User: What is the target, and what does the binder start from?

Advisor: The target is bacterial cysteinyl-tRNA synthetase, the enzyme that attaches cysteine to its matching tRNA; the chain here may be only one domain of it. The binder is a nanobody, and each chain is numbered sequentially from its first residue. Everything said here about structure or binding comes from computer prediction, not from measurement.
Target sequence: MPDITEGDLTFEFPAEWAVSKLDGWSFYRNQFTNVGGGTKSVDIVASEPQGRCLWLIEVKDFRQRTREKVLPLAEEFALKVRDSLAVLAAARFNANDDDEKSFADKALRAHGLRIVLHLEQTARPSKLFPRAVDAADVLQRLKQITKPIDPHPVICSRSDLGRVRWLVK
Starting nanobody: QVQLVESGGGLVQAGGSLRLSCAASGSIVNIEIMGWYRQAPGKQRELVAAILSGGSTNYADSVKGRFTISRDNAKNTVYLQMNSLKPGDTAVYYCNLKVYESVRQKDYWGQGTQVTVSS

Co-folded model of the target and the binder:
């Protein structure tokens, strides 16, 4: 079972999936991150076997910290998704690491594309310590702005897997 | 039309055990994830345990070491063995089956079964 750890979370994928931390690629960190005045990427990319689907996964954990960014979360995630597609396309041609290049090649051959925001928030919100975001509002906004990429984006958590195909510990 | 039949809930004293089962009827194939959620009054529904078709499992921290999830792929049935039950485990338990049909995932939910743990 391939797995990826992001922060305190471990993502466990079905057998024969290819998974990688995109934001840890040498191509991204050393070559691509400054393109266009700065780029960002999602945390995890996962490819189903036989090119059935590519998954772009962003992890946001607000259980012990508030969100301090001015840009709304849906817009931030959409920009990371867009930039991640650019990273994958560029890596297919120009990555020096053969594993990153091969992963990008397989990813670009996928039949489908899905985007996922894995969102952890406090289980006990209060007036003094509210939830950082309203997940329903974020999802509604995502459906509007990412429609050409994925008309059915997913927001999920450890306590609610949503429509994903992996487990999170 | 797929229907889920849940069984095994009820009233039990703290420290006791229960075994939940959930069987899918109808024409259903390729169940990738089987799981149990629970919801106590005034609380959000939460994942208790899940199992992939390949056998990998995940548990909520609050039940780890006490609950065991298992599946019988031939019978399209998922089980939850609940040991060392605590009053905090009192909830309605729902089974959930995640099925992939081509590029779409479908969720099937049981009607829920009450588990009540008395002190």

User: What does the target's site look like?

Advisor: It is mostly loops, with a few strand residues. Met1, Phe13, Pro14, Trp166 and Leu167 offer nonpolar surface. Arg158, Arg163, Arg165 and Lys169 bring positive charge, Glu12 brings negative charge, and exposed backbone around Ser159 to Val164 can hydrogen-bond.

User: Binder Tyr100, in CDR3, packs on the target's Arg165. Does Tyr100His strengthen binding?

Advisor: Yes, the predicted binding is far stronger, so His100 joins the working design. His100 packs on target Arg52 instead of Arg165. Binder Glu32 also gains a salt bridge with Arg52, and that pairing of opposite charges may contribute. Gln105 loses a hydrogen bond to the backbone of Val164.

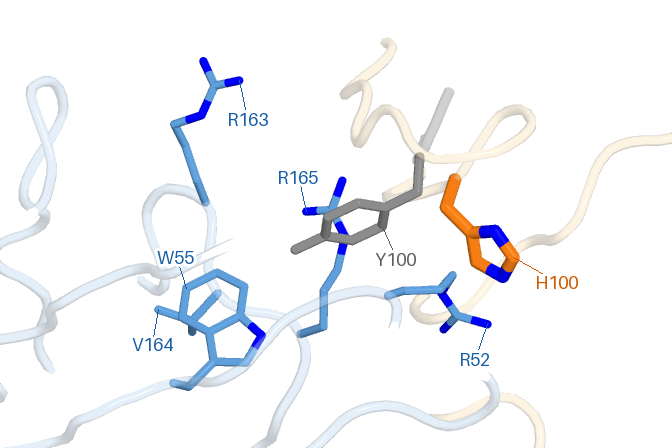
Close-up of Tyr100His, with the old side chain gray, the new one orange, and target residues including Arg52, Arg163 and Arg165 in blue. Only one of the repeated predictions is pictured each time, with dashes for its possible hydrogen bonds; a bond that most other predictions lack is treated as absent in the text.

User: Two CDR2 substitutions come together in this step, Leu52Phe and Asn58Arg. Is binding better after them, or not?

Advisor: Not. It is predicted to be far worse, and the working design stands. Leu52 packs on the target's Met1, Glu12 and Leu167, while Asn58 packs on Leu167 and Lys169 and hydrogen-bonds to the backbone of Val168. In the new model the nanobody sits differently: Phe52 meets Thr5 and Asp8, and Arg58 has no steady partner. Arginine's positive charge may suit a place beside Lys169 poorly, but the pair can't be separated.

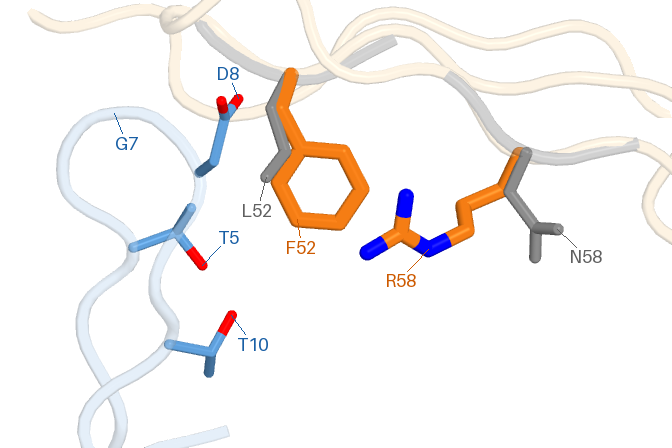
Close-up of Leu52Phe and Asn58Arg near target residues Thr5, Gly7, Asp8 and Thr10, with the old binder laid onto the new pose.

User: Do Glu32Thr, in CDR1, and Gln105Val, in CDR3, improve binding, or are they a liability?

Advisor: Together they're a liability, with far weaker binding predicted, so neither is kept. Glu32 forms salt bridges with target Arg52 and Arg165; Thr32 only packs on Arg165. Gln105 hydrogen-bonds to target Glu48, and Val105 does not. Losing a charge and a polar group probably costs more than His100's new hydrogen bond to Arg165 returns.

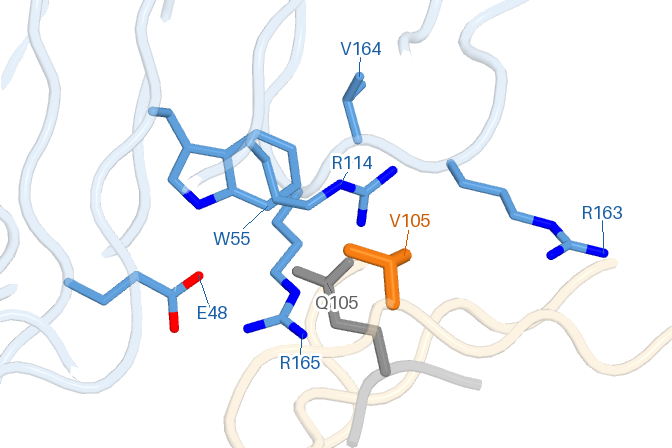
Close-up of Gln105Val, with target residues including Glu48, Trp55, Arg163 and Arg165.

User: If Ile33Met, His100Gln and Gln105Leu were adopted together, would they be worth keeping for binding?

Advisor: No, binding is predicted to decline sharply, and the working design is unchanged. In it, Ile33 packs on target Arg165, Trp166 and Leu167, His100 on Arg52, and Gln105 on Trp55 and Arg165. The model can't place the triple variant reliably, so there are no new contacts to explain the drop or assign it to one residue.

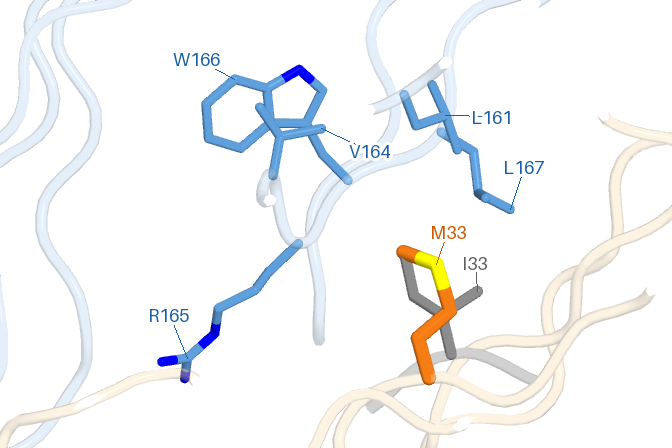
Close-up of Ile33Met, with target residues including Arg165, Trp166 and Leu167.

User: Does Gln105Tyr, on its own, strengthen binding?

Advisor: No, predicted binding stays about the same, and Gln105 remains. Tyr105 keeps the hydrogen bond to the target's Glu48 and the packing on Trp55 and Arg165, adding contact with Glu48 itself. Both side chains are polar enough to hold that bond, which may be why the exchange is neutral.

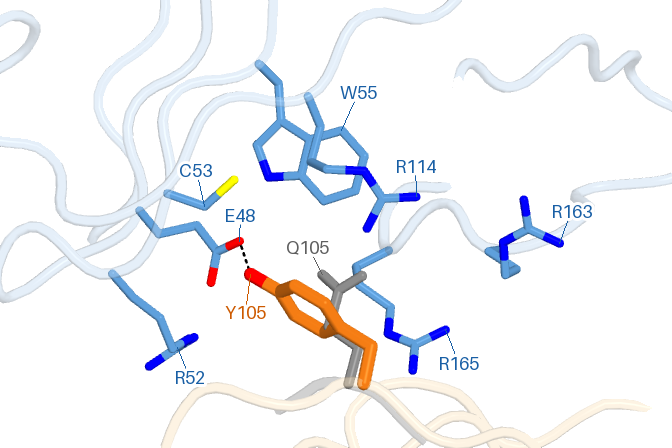
Close-up of Gln105Tyr, with target residues including Glu48, Trp55 and Arg165.

User: Consider Ile33Asp with Leu52Met. Is binding better after this step, or not?

Advisor: It's worse, by a large predicted margin, and both substitutions are dropped. The nanobody again takes a different pose. Asp33 makes only slight contact with target Thr5, and Met52 packs on Asp8 and Leu9, so the original contacts with Leu167 are gone. A charged aspartate is probably a poor replacement for nonpolar Ile33 beside Trp166 and Leu167, though Leu52Met may share the blame.

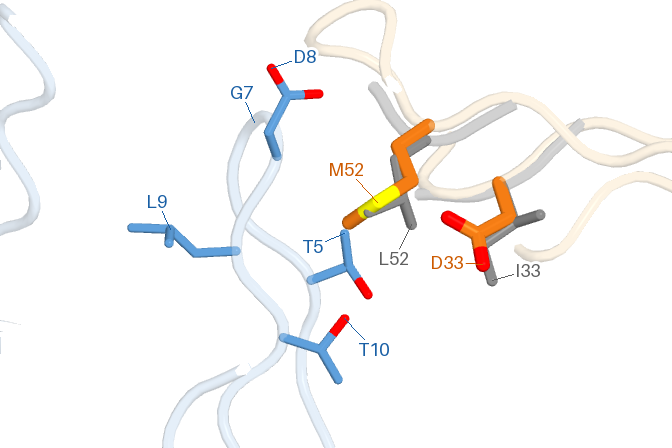
Close-up of Leu52Met and Ile33Asp near target residues Thr5, Asp8 and Leu9, with the old binder laid onto the new pose.

User: Do Thr57Pro, in CDR2, and Gln105Met improve binding, or are they a liability?

Advisor: They're a liability: binding is predicted to be far weaker, and the working design stays put. The backbone of Thr57 hydrogen-bonds to target Lys169, and Pro57 has no steady contact. Met105 keeps Arg165 but loses Glu48 and Trp55. Glu32 also leaves Arg52 and Arg165 for Pro14. Proline's restricted backbone may be part of the problem; the pair doesn't settle it.

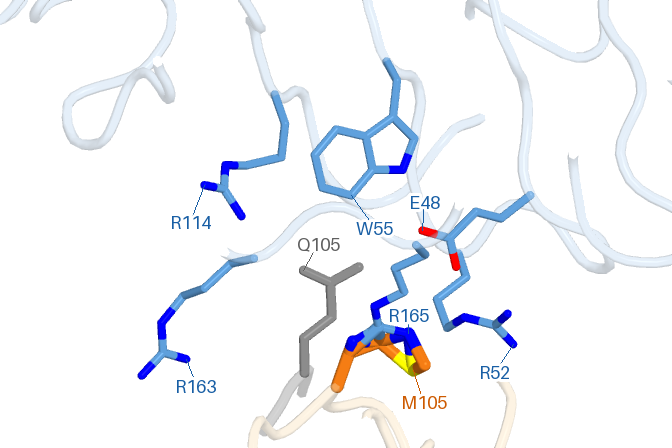
Close-up of Gln105Met, with target residues including Glu48, Trp55 and Arg165.

User: If Leu52Tyr, Val99Ala and Ser102Phe were adopted, would they be worth keeping for binding?

Advisor: No, a large decline is predicted, and none is carried forward. Before the step, Leu52 packs on the target's Met1, Glu12 and Leu167, Val99 makes a backbone hydrogen bond to Arg165, and Ser102 makes only slight contact with Arg52. Afterwards the predicted placement is too uncertain to read, so the cause stays open.

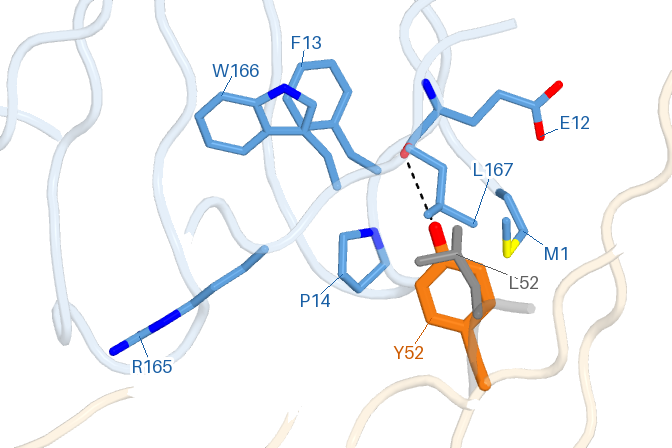
Close-up of Leu52Tyr, with target residues including Met1, Glu12, Phe13 and Leu167.

User: What about Leu52Phe without any partner? Does it strengthen binding?

Advisor: No, binding gets much weaker in the prediction, and Leu52 stays. The contacts don't explain this well. Phe52 keeps Met1, Glu12 and Leu167 and adds the target's Phe13, Pro14 and Trp166. Elsewhere, Lys98 loses its packing on Leu161. More contact at one position evidently doesn't guarantee a better prediction overall.

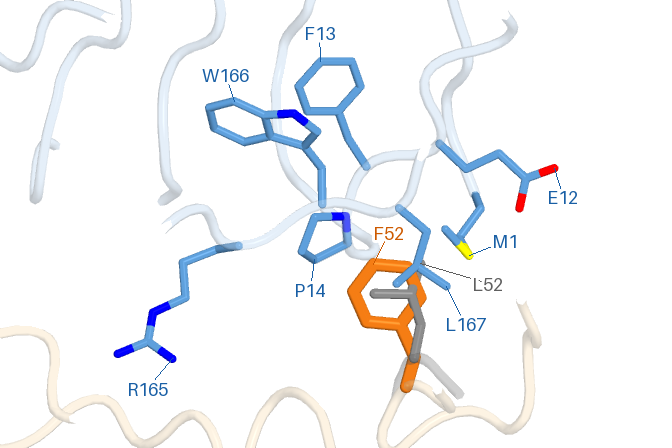
Close-up of Leu52Phe, with target residues including Met1, Phe13, Pro14 and Trp166.

User: Now Leu52Trp, His100Gln and Lys106Tyr together. Is binding better after them, or not?

Advisor: Better, according to the prediction, so all three enter the working design. Trp52 packs on the target's Met1, Glu12, Phe13, Pro14 and Leu167, and its large aromatic surface plausibly suits that nonpolar patch. Gln100 hydrogen-bonds to Arg165. Tyr106 has no steady contact, where Lys106 had a backbone hydrogen bond to Arg165. The pose shifts: Arg45 now bonds to the backbone of Ser159, while Glu32 loses its salt bridge with Arg52. No single substitution can claim the gain.

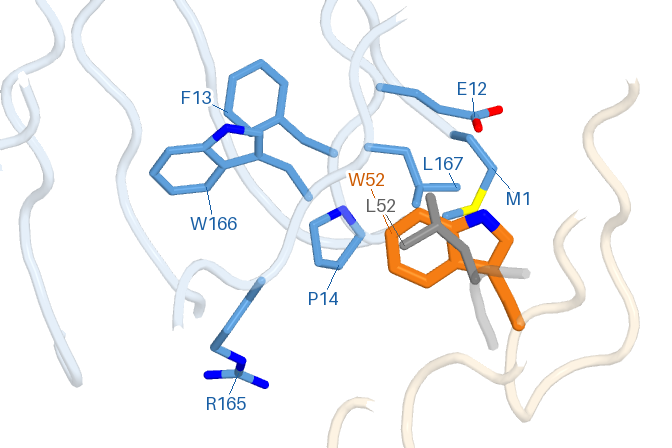
Close-up of Leu52Trp, with target residues including Met1, Phe13, Pro14 and Leu167.

User: Do Tyr59Gly, in CDR2, and Lys98Asp, in CDR3, improve binding, or are they a liability?

Advisor: They're a liability, with a large predicted loss, and the working design keeps Tyr59 and Lys98. Tyr59 makes a backbone hydrogen bond to target Lys169. Lys98 packs on Leu161, and its side chain bonds to the backbone of Gly162. The variant has no dependable pose, so the two effects can't be told apart.

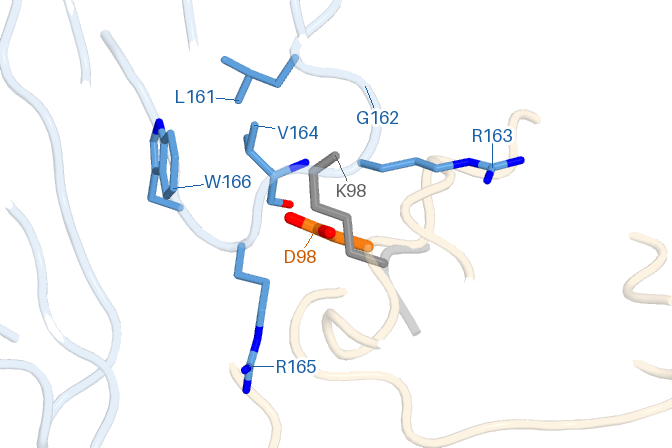
Close-up of Lys98Asp, with target residues including Leu161, Gly162 and Val164, the variant laid onto the earlier design's pose.

User: If Asn58Ser and Gln105Ser were adopted, would they be worth keeping for binding?

Advisor: Yes, binding is predicted to improve, and both are carried forward. Ser58 keeps Asn58's hydrogen bonds to target Glu12 and Lys169 but gives up packing on Leu167. Ser105 still packs on Arg163, though no longer on Arg165. Lys98 gains a hydrogen bond to the backbone of Val164, which may help. Which serine matters more is unknown.

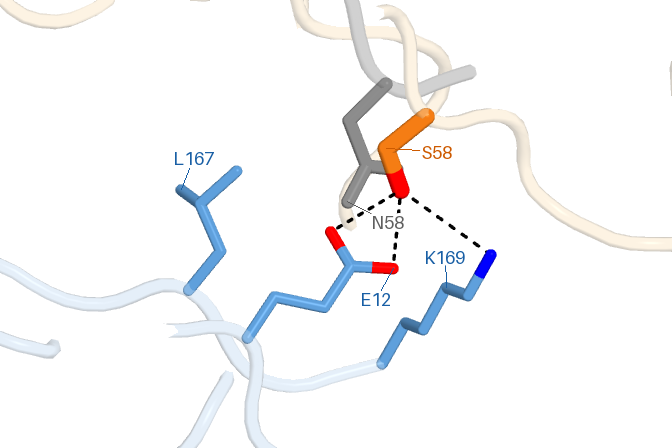
Close-up of Asn58Ser, with target residues Glu12, Leu167 and Lys169.

User: Does combining Ala50Ser, Thr57Pro and Ser105Ile strengthen binding?

Advisor: No, binding gets far weaker in the prediction, and all three are left out. Beforehand, Ala50 makes slight contact with target Leu167, Thr57 makes slight contact with Met1, and Ser105 packs on Arg163. The variant can't be positioned with confidence, so its contacts give no reason.

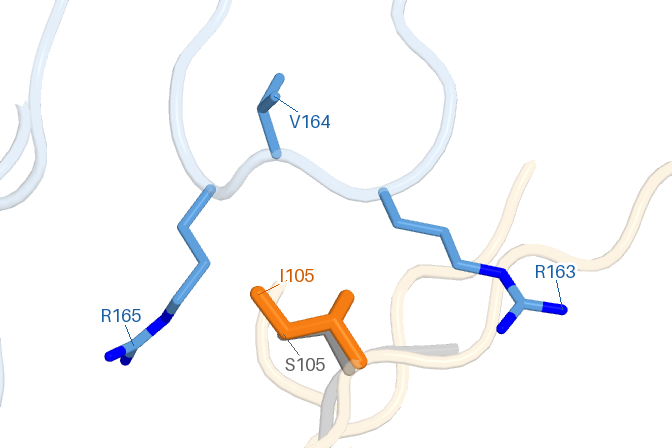
Close-up of Ser105Ile, with target residues Arg163, Val164 and Arg165.

User: Lys98Ile is tried alone. Is binding better after it, or not?

Advisor: Not; it's predicted to be far worse, and Lys98 is retained. Lysine's side chain hydrogen-bonds to the backbone of the target's Gly162 and Val164. Isoleucine's cannot, and it touches Leu161 and Val164 only lightly. That lost polar function is the likely reason, even though Leu47 and Ala50 gain packing on Leu167.

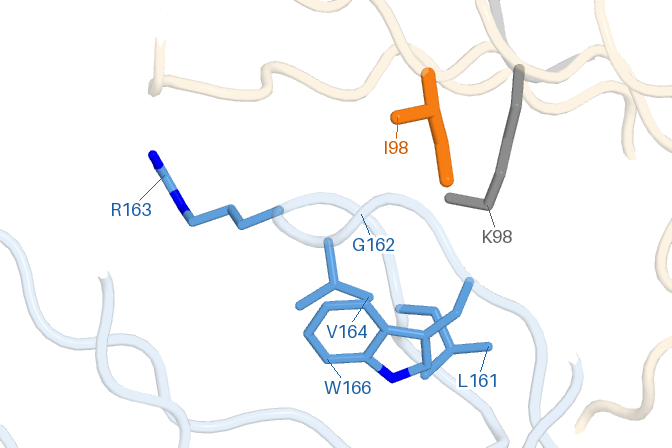
Close-up of Lys98Ile, with target residues including Leu161, Gly162 and Val164.

User: Do Ile33Trp, Trp52Ile and Ser105Phe improve binding, or are they a liability?

Advisor: They're a liability, as binding is predicted to be worse, and the working design holds. Trp33 packs on target Leu161 and Arg165, and Phe105 adds Arg165 to Arg163. Ile52, however, loses Glu12, and the shifted pose drops Gln44's and Arg45's hydrogen bonds to the backbone of Gln121 and Ser159. Those losses may outweigh the added aromatic contact.

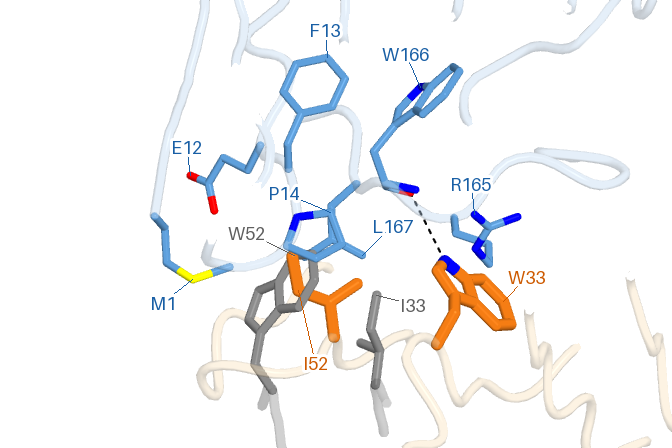
Close-up of Trp52Ile and Ile33Trp, with target residues including Met1, Phe13, Arg165 and Leu167.

User: If Trp52Met and Asp107Gly were adopted, would they be worth keeping for binding?

Advisor: No, binding is predicted to decline sharply, and neither is kept. Met52 retains the target's Met1, Phe13, Pro14 and Leu167, losing only Glu12. In CDR3, Asp107 packs on Gly162, whereas Gly107 makes only slight contact there. Glycine's lack of a side chain may matter, but the step doesn't isolate it.

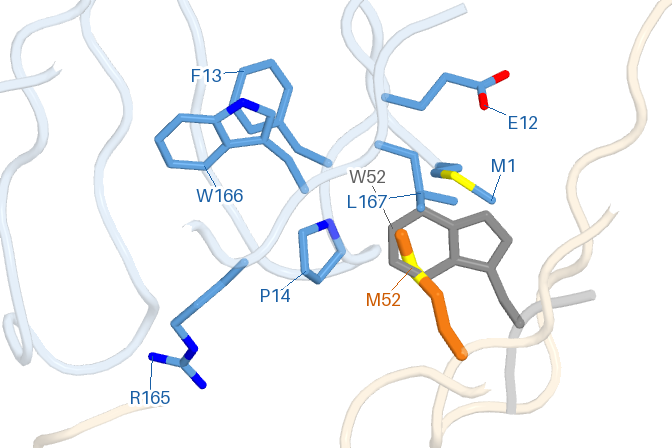
Close-up of Trp52Met, with target residues including Met1, Glu12, Phe13 and Leu167.

User: Do Ile33Val and Trp52Leu together strengthen binding?

Advisor: No, predicted binding stays about the same, and the working design keeps Ile33 and Trp52. Leu52 holds only the target's Met1 and Leu167, and Val33 moves from Leu167 to Arg165. The pose shifts: Gln44 and Arg45 lose backbone contacts, while Tyr37 and Leu47 gain hydrogen bonds at Leu161 and Ser159. Those changes may roughly balance.

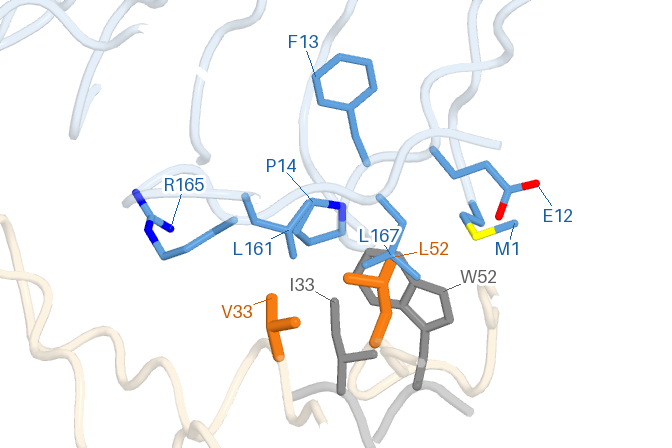
Close-up of Trp52Leu and Ile33Val, with target residues including Met1, Phe13, Leu161 and Leu167.

User: Which design is best overall?

Advisor: It's the working design that carries Leu52Trp, Asn58Ser, Tyr100Gln, Gln105Ser and Lys106Tyr relative to the start. Its binding is predicted to be far better than the starting nanobody's, with a confidently modelled interface.
Best design: QVQLVESGGGLVQAGGSLRLSCAASGSIVNIEIMGWYRQAPGKQRELVAAIWSGGSTSYADSVKGRFTISRDNAKNTVYLQMNSLKPGDTAVYYCNLKVQESVRSYDYWGQGTQVTVSS

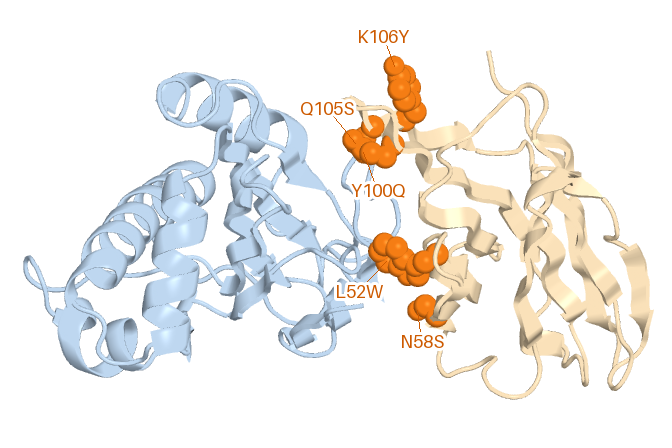
The whole final complex, with the target pale blue, the binder pale orange, and the side chains that differ from the start as orange spheres.

User: So what does this target want from a binder?

Advisor: The predictions most clearly favor lysine at position 98, where its side chain can reach the backbone of Gly162 and Val164. Isoleucine fails there alone, and aspartate fails alongside Tyr59Gly.

Position 52 favors a nonpolar side chain facing Met1 and Leu167. Tryptophan also covers Phe13 and Pro14 in the best design, but bulk isn't a rule: phenylalanine alone does badly in an earlier design, and leucine with Val33 matches tryptophan.

Position 58 seems to want a small polar residue that bonds to Glu12 and Lys169; arginine appears only in a losing pair. At position 33, isoleucine is the safe choice, and valine appears tolerable. Aspartate, methionine and tryptophan occur only in losing combinations.

At position 100, histidine beats tyrosine, and glutamine can serve in the right context, since it appears in both a losing and a winning combination. Position 105 accepts glutamine or tyrosine in one design and serine in another. Its purely nonpolar replacements all sit in losing groups, so avoiding them is sensible but unproven.

It also looks wise to keep Glu32 near the target's arginines, keep Asp107, and avoid proline at 57, though none of these is tested alone.